Scientist: The target is a PilT domain protein from Actinomycetota: MRLLLDTHVVLWQLSGQRQLGDGARAAIAAAEELAFSVVSYAEIGVKAGVGKLTVPDDLDTHVANAGIRMLGLSAAHGLAVAKLPLHHRDPFDRLLIAQAREEGYTLLSADRRVRAYDVPVLDPLT

The starting binder is a nanobody: DVQLVESGGGLVQPGGSLRLSCAASGFTFPDNDMGWFRQAPGKEREFIGAIGANGLMIYYEVSEKGRFTISRDNSKNTLYLQMNSLRPEDTAVYYCAAVRLLYDTVGVDYWGQGTLVTVSS

Folding the sequences together gives this model.
């Protein structure tokens, strides 16, 4: 299974938090590939710029050391957003969903609104 | 038993600074997200911010414009809140908490007893 992790899941994985469910832990351990999107880094950057979030300067090094590869954003990913139904308006989530569909990832996210889309989703809390 | 004991509160003049500490015991502090809340007289308890278990990520409510800094020392099982440029509106009881950061929400597993901060000229 190739997993695309949302922002909260990556931070939980890096922090050693016990909020990850046993099924999610097993899926992460067994995954063929773990990915984290540059779109999620952009979301982090926006939040940090307004003072809502602080992360280390070398967050990308921590992510890489956890065996999570960086997923770049292509023109195809961006244009695929237009084909998504309007279940919610968050452009970061919409881009992430589009990337997962275009690249064949299963998305690891607890966001209920993501489950309305035609994309495989795994619950990180179970 | 879980205990969260805040200290460092007191009287401070406007424009001053104060550093609150929260000593934790009775649970695995390094495995837990931690947060700060406050409750001003006659107001609802409000979330200030939270720091992830290993300190990599810190969330803040934006209203404080960087005046407050959350940190932790896992070797001492201690959570900190540095408050700068204090205003009379910051007068409140400040609470340490063991929390769960869940997307756009924060759940509280354990509360501290609180420490009073008074900002008065």
């Amino acid at each position: 299974m190739r997993l695309l992790l949302d922002t909260h899941v990556v931070l939980w994985q890096l922090s050693g938090q016990r909020q990850l469910g046993d099924g999610a832990r097993a899926a992460i351990a067994a995954a063929e590939e773990l990915a984290f999107s540059v779109v999620s880094y952009a979301e982090i950057g926006v939040k940090a710029g307004v003072g809502k979030l602080t992360v280390p300067d070398d967050l990308d090094t921590h992510v890489a050391n956890a065996g999570i590869r960086m997923l770049g954003l292509s023109a195809a990913h961006g244009l695929a957003v237009a084909k998504l139904p309007l279940h919610h308006r968050d452009p970061f989530d919409r881009l992430l969903i589009a990337q997962a569909r275009e690249e064949g990832y299963t998305l690891l996210s607890a966001d209920r609104r993501v489950r309305a889309y035609d994309v495989p989703v795994l619950d990180p809390l179970t | 038993d879980v205990q969260l004991v805040e200290s460092g509160g007191g009287l401070v003049q406007p424009g001053g600074s104060l550093r609150l500490s929260c000593a934790a015991s009775g649970f695995t502090f390094p495995d837990n997200d931690m947060g700060w809340f406050r409750q001003a007289p006659g107001k609802e308890r409000e979330f200030i911010g939270a720091i992830g278990a290993n300190g990599l990520m810190i969330y803040y409510e934006v209203s404080e414009k960087g005046r407050f800094t959350i940190s932790r020392d896992n070797s001492k099982n201690t959570l900190y809140l540095q408050m700068n440029s204090l205003r009379p509106e910051d007068t409140a009881v400040y609470y340490c908490a063991a929390v769960r950061l869940l997307y756009d929400t924060v759940g509280v597993d354990y509360w501290g007893q609180g420490t009073l901060v008074t900002v008065s000229s």

Where do they meet?

Colleague: With each chain numbered sequentially, not by an antibody scheme, CDR2 lies against target Leu11, Ser15, Leu53 and Pro56. Binder Ile58 and Tyr60 pair backbones with target Thr54 and Lys52, while Tyr103 of CDR3 reaches target Asp6, His8, Trp12 and Ala110. Each effect reflects how a predicted interface scores, so structures and outcomes alike are computed, not measured.

Scientist: Call the running best design the reference. What do Y59R, L102Y and Y103F do to it?

Colleague: Binder Tyr59 rests on target Leu53, Leu102 rests on target Trp12, and Tyr103 hydrogen-bonds to target Asp6. The variant scores far below the reference. It has no reliable placement, so contacts cannot assign blame.

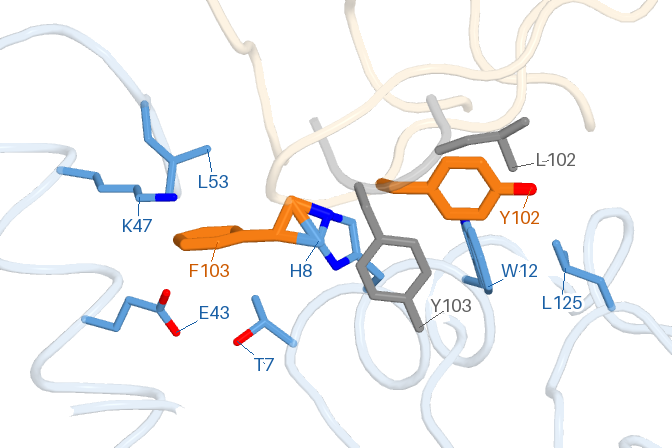
Y103F and L102Y near target His8 and Trp12, with old side chains gray, new ones orange and target residues blue. These views use one predicted model apiece and draw its polar contacts as dashes; the discussion ignores those that don't recur across predictions.

Scientist: What about D31V, M57Q and L101S?

Colleague: Binder Asp31 grazes target Gly16 to Arg18, Met57 lies against target Leu11 and Leu53, and the Leu101 backbone bonds to target Trp12. The predicted effect is strongly negative, and the binding geometry is uncertain. Polar glutamine may suit those leucines poorly, though it isn't tested alone.

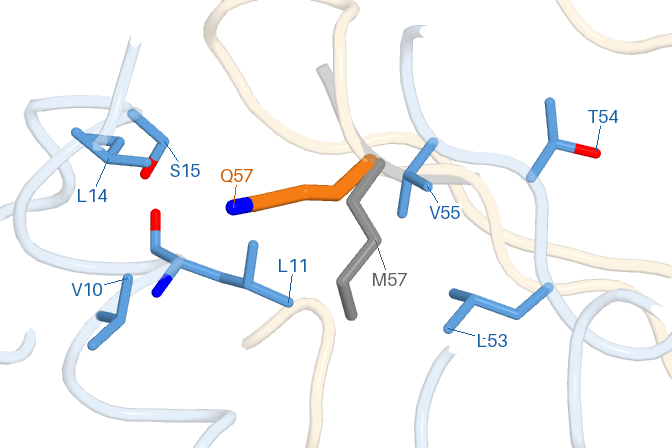
M57Q, overlaid on the earlier pose, near target Leu11 and Leu53.

Scientist: And I58Y with Y59W?

Colleague: Binder Ile58 pairs backbones with target Thr54, and Tyr59 touches target Leu53. This trial comes out far behind in the prediction. No dependable pose emerges; perhaps the larger rings disturb the backbone pairing.

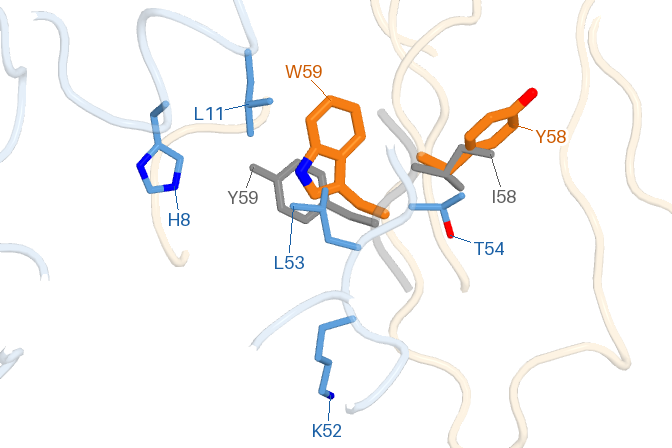
I58Y and Y59W beside target Lys52, Leu53 and Thr54.

Scientist: How do G52S and M57I fare?

Colleague: Binder Gly52 has no consistent contact, while Met57 touches target Leu11 and Leu53. The pair is superior by the score, and both edits enter the reference. Binder Ser52 brushes target Ser15, and Ile57 sits against target Leu11 and Val55. A compact, branched side chain may fit this hydrophobic patch better, but serine could contribute too.

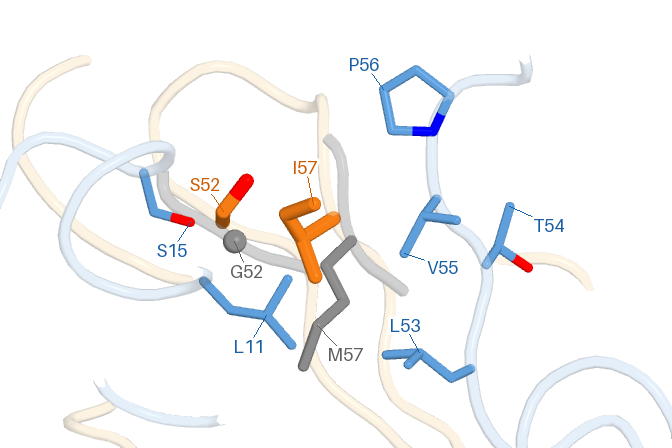
M57I and G52S with target Leu11, Ser15 and Val55.

Scientist: What happens with D31R, S52N and I57Q?

Colleague: The binder's Asp31 backbone now bonds to target Arg18, Ser52 skims target Ser15, and Ile57 meets target Leu11 and Val55. The combination is predicted to be severely damaging, and no trustworthy pose results. Glutamine at binder position 57 is again a suspect, since burying an amide without hydrogen-bond partners is costly.

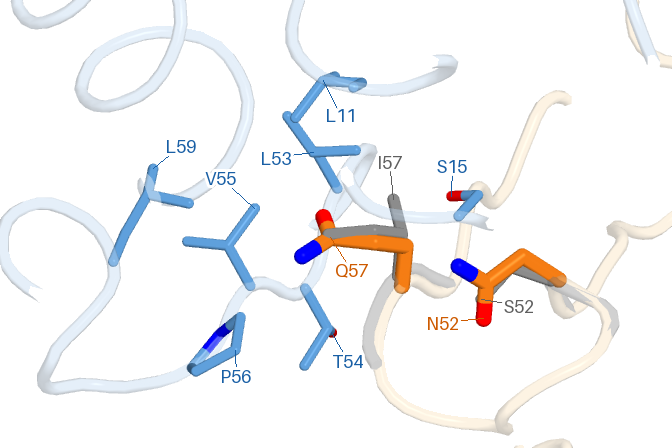
I57Q and S52N, overlaid on the earlier pose, near target Leu11, Ser15 and Val55.

Scientist: Suppose the edits are I57V and I58E?

Colleague: Binder Ile57 touches target Leu11 and Val55, and Ile58 both touches and bonds to target Thr54. These edits are predicted to be tolerated, scoring about level, and the reference stays. Both new residues keep those contacts. Valine remains branched and hydrophobic, and the bond from binder position 58 uses the backbone, which probably explains why glutamate can serve.

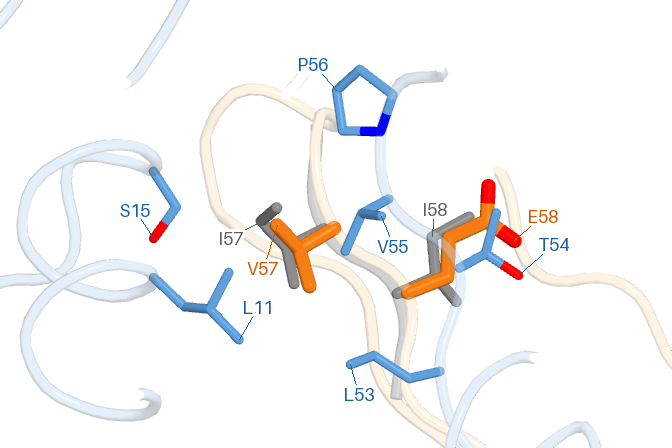
I57V and I58E with target Leu11, Thr54 and Val55.

Scientist: What of L56V and Y59L?

Colleague: Binder Leu56 lies on target Pro56 and His62, and Tyr59 on target Leu53. The variant is inferior by the score. Valine keeps only target Pro56, while the new leucine meets target Lys52 instead of Leu53. Both replacements may lack the necessary reach.

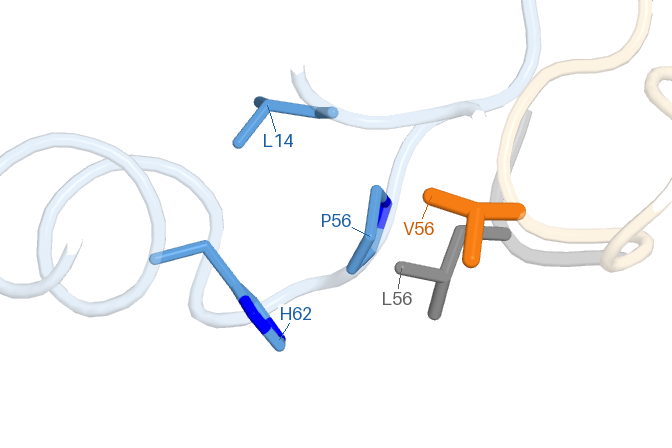
L56V near target Pro56 and His62.

Scientist: And I57Y with L101S?

Colleague: Binder Ile57 contacts target Leu11 and Val55, while Leu101 only grazes target Trp12 and Gln19. This pair comes out behind in the prediction. Serine grazes the same residues, and tyrosine adds target Leu14, Pro56 and Leu59. Touching more need not mean fitting better, and these contacts don't explain the decline.

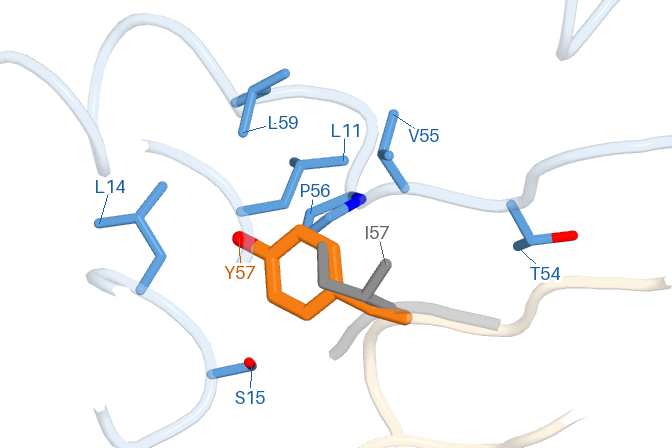
I57Y among target Leu11, Leu14, Val55, Pro56 and Leu59.

Scientist: How about A53Y and L56Y?

Colleague: Binder Ala53 lightly touches target Ser15, and Leu56 spans target Pro56 and His62. The result scores far below the reference. Binder Tyr53 lies on target Ser15 and Gly16, bonding to the serine's backbone, and Tyr56 keeps only target Pro56. Binder Asn54 loses its bond to the target Leu14 backbone, suggesting that added bulk displaces the loop.

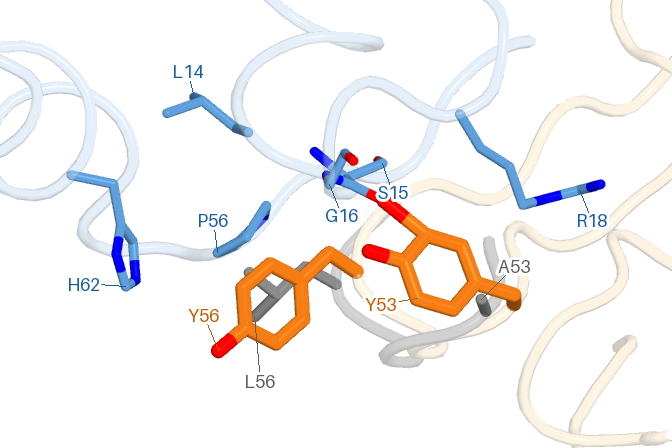
L56Y and A53Y near target Ser15, Gly16, Pro56 and His62.

Scientist: What do D31S and D33A change?

Colleague: The binder's Asp31 backbone bonds to target Arg18, and Asp33 bonds to target Gln19. The predicted effect is roughly neutral, so the reference stands. Both replacements merely brush target Gln17, while binder Asn54 gains a backbone bond with target Ser15. Neither aspartate seems essential.

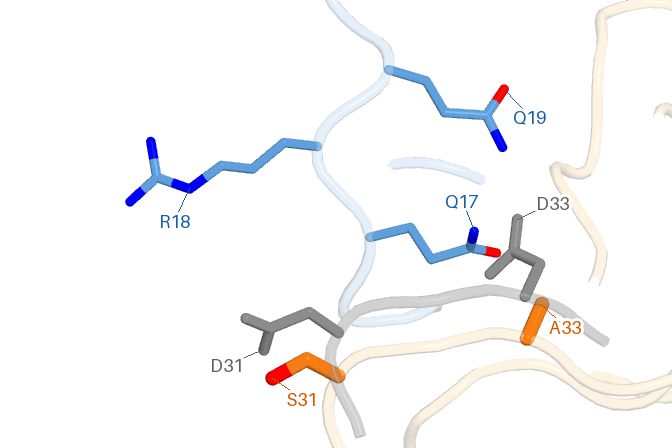
D33A and D31S beside target Gln17, Arg18 and Gln19.

Scientist: And L56V, Y59R and Y103F together?

Colleague: Binder Leu56 touches target Pro56 and His62, Tyr59 touches target Leu53, and Tyr103 bonds to target Asp6. The set is far inferior by the score. Valine retains only target Pro56, arginine just skims target Lys52, and phenylalanine meets target Trp12 and Ala110 but has no hydroxyl to offer Asp6. Any of these losses could matter.

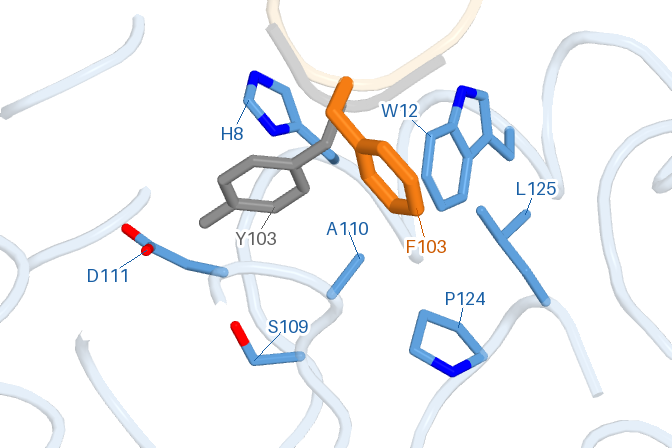
Y103F near target His8, Trp12 and Ala110.

Scientist: What about L102G with Y103R?

Colleague: Binder Leu102 has no stable contact in this reference. Tyr103 bonds to target Asp6 and lies against target His8, Ala110 and Asp111. The pair comes out ahead in the prediction and becomes the reference. Arginine forms salt bridges with target Asp6, Asp93 and Asp111 and hydrogen-bonds to His8, while glycine grazes target Trp12. Positive charge plausibly suits this acidic pocket, though glycine's flexibility could also help the loop settle.

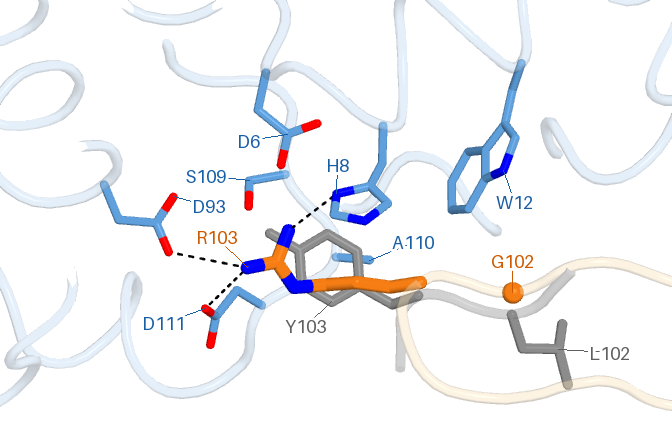
Y103R and L102G with target Asp6, His8, Trp12, Asp93 and Asp111.

Scientist: How do P30S, D33M and R103Y compare?

Colleague: Binder Pro30 and Asp33 lack consistent contacts here, and Arg103 holds those salt bridges. The edits are predicted to be advantageous, and all are carried forward. Binder Ser30 has no steady partner, Met33 rests on target Gln17, and Tyr103 bonds to target Asp6 and the Ala110 backbone, its ring against target His8 and Trp12. Binder Ala53 gains backbone bonds to target Ser15 and Gln17, although Ile57 loses target Leu11. The gain may come from better seating around target Gln17, so it doesn't establish that tyrosine beats arginine.

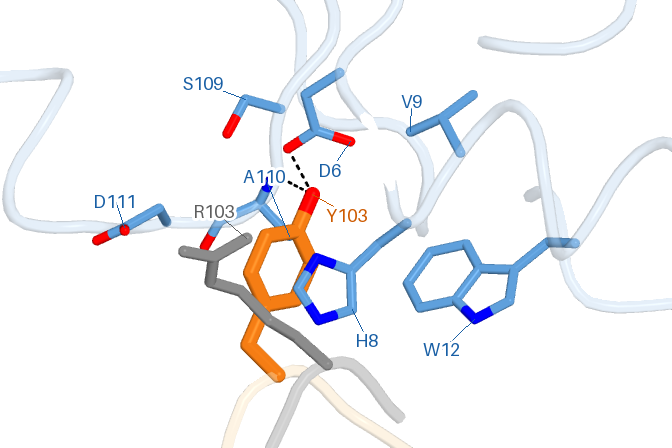
R103Y among target Asp6, His8, Trp12 and Ala110.

Scientist: What follows from I58V, G102S and Y103F?

Colleague: Binder Ile58 pairs with target Thr54, Gly102 brushes target His8 and Trp12, and Tyr103 bonds to target Asp6 and Ala110. The predicted effect is large and negative. Valine preserves the pairing, and serine grazes target Trp12 and Leu125. Phenylalanine keeps much of the ring packing but neither hydrogen bond, and binder Ala53 loses target Gln17. The missing hydroxyl is a likely cause, though not an isolated one.

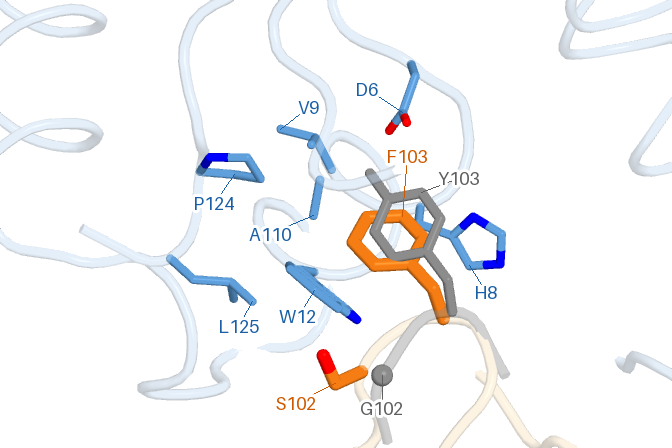
Y103F and G102S near target Asp6, His8, Trp12 and Leu125.

Scientist: And I57F with I58T?

Colleague: Binder Ile57 rests on target Val55, and Ile58 pairs with target Thr54. This variant comes out far behind in the prediction. Threonine keeps the pairing and adds a hydrogen bond to the same residue. Phenylalanine spreads across target Leu11, Leu14, Ser15, Val55, Pro56 and Leu59, while binder Tyr59 loses target Leu53. The ring may push its neighbours out of place.

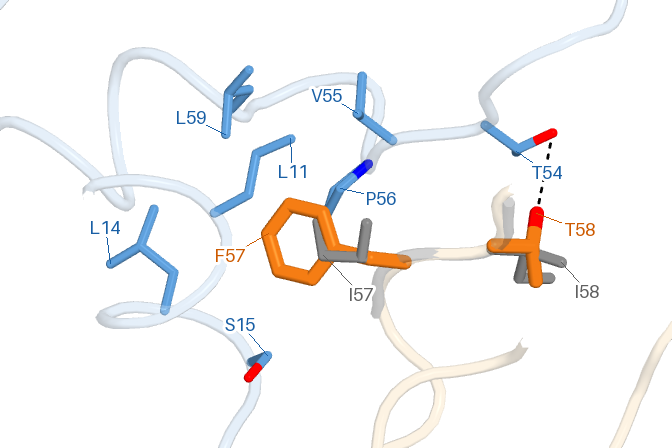
I57F and I58T with target Leu11, Leu14, Thr54 and Val55.

Scientist: What about M33N, A53Q and N54L?

Colleague: Binder Met33 touches target Gln17, the Ala53 backbone bonds to target Ser15 and Gln17, and Asn54 bonds to the target backbone at Leu14 and Ser15. The trial scores far below the reference. Binder Asn33 and Gln53 find the target backbone at Trp12 and Gly16 respectively, but Leu54 has no lasting contact. Leucine cannot replace asparagine's side-chain hydrogen bonds, and the new bonds apparently don't compensate for the lost network.

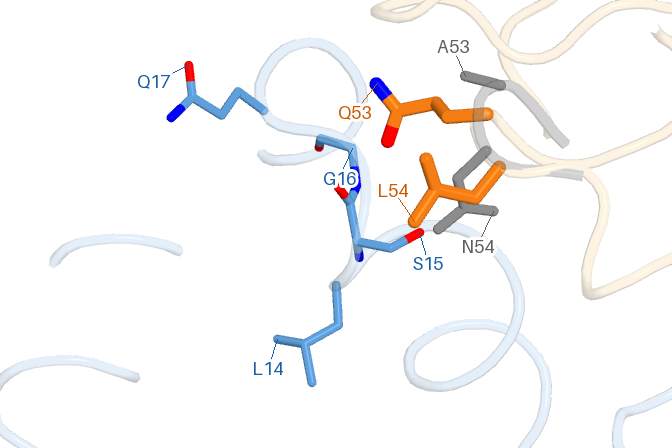
A53Q and N54L beside target Leu14, Ser15, Gly16 and Gln17.

Scientist: How do L56Y and Y103H fare?

Colleague: Binder Leu56 lies on target Pro56, and Tyr103 bonds to target Asp6 and Ala110 while touching His8 and Trp12. The pair is predicted to be highly damaging. Binder Tyr56 still meets target Pro56. Histidine bonds to target His8 but loses Asp6 and Trp12, so it may be too short for the pocket. L56Y could share the blame.

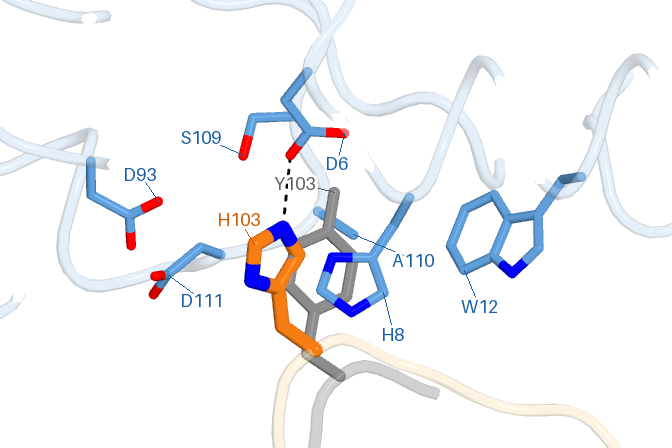
Y103H near target Asp6, His8, Trp12 and Asp111.

Scientist: Which design is best overall?

Colleague: The one carrying P30S, D33M, G52S, M57I and L102G, with binder Tyr103 restored. It scores far above the start, and its interface is confidently predicted: DVQLVESGGGLVQPGGSLRLSCAASGFTFSDNMMGWFRQAPGKEREFIGAISANGLIIYYEVSEKGRFTISRDNSKNTLYLQMNSLRPEDTAVYYCAAVRLGYDTVGVDYWGQGTLVTVSS

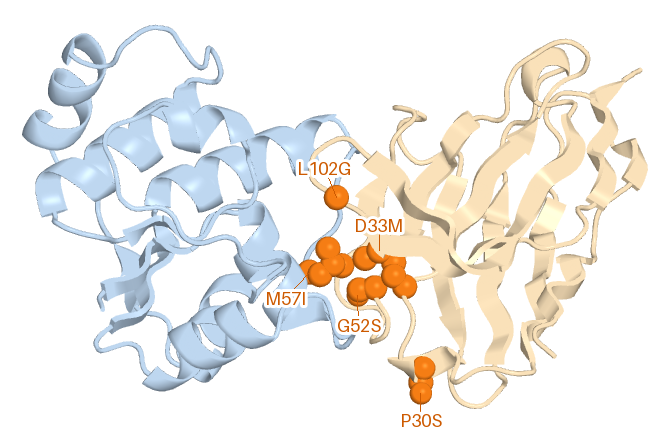
The whole final complex, with the target pale blue, the binder pale orange and side chains that differ from the start as orange spheres.

Scientist: So what does this target want from a binder?

Colleague: The predictions favor a long hydrogen-bond donor at binder position 103, tyrosine or arginine, that reaches target Asp6 while lying against His8 and Trp12. The best design has a flexible glycine just before it.

In CDR2, they favor small residues at 52 and 53 and asparagine at 54, set against target Leu14 to Gln17, with binder Met33 alongside. Binder Leu56, a compact isoleucine or valine at 57, and Tyr59 cover the hydrophobic surface of target Pro56, Val55 and Leu53. The backbones of binder residues 58 and 60 pair with target Thr54 and Lys52.

The predictions disfavor phenylalanine or histidine at binder position 103, glutamine or aromatic rings at 57, bulk at 53, and the replacements tried for Asn54, Leu56 and Tyr59. Because every trial combines edits, these preferences are inferences, firmest where a pattern recurs.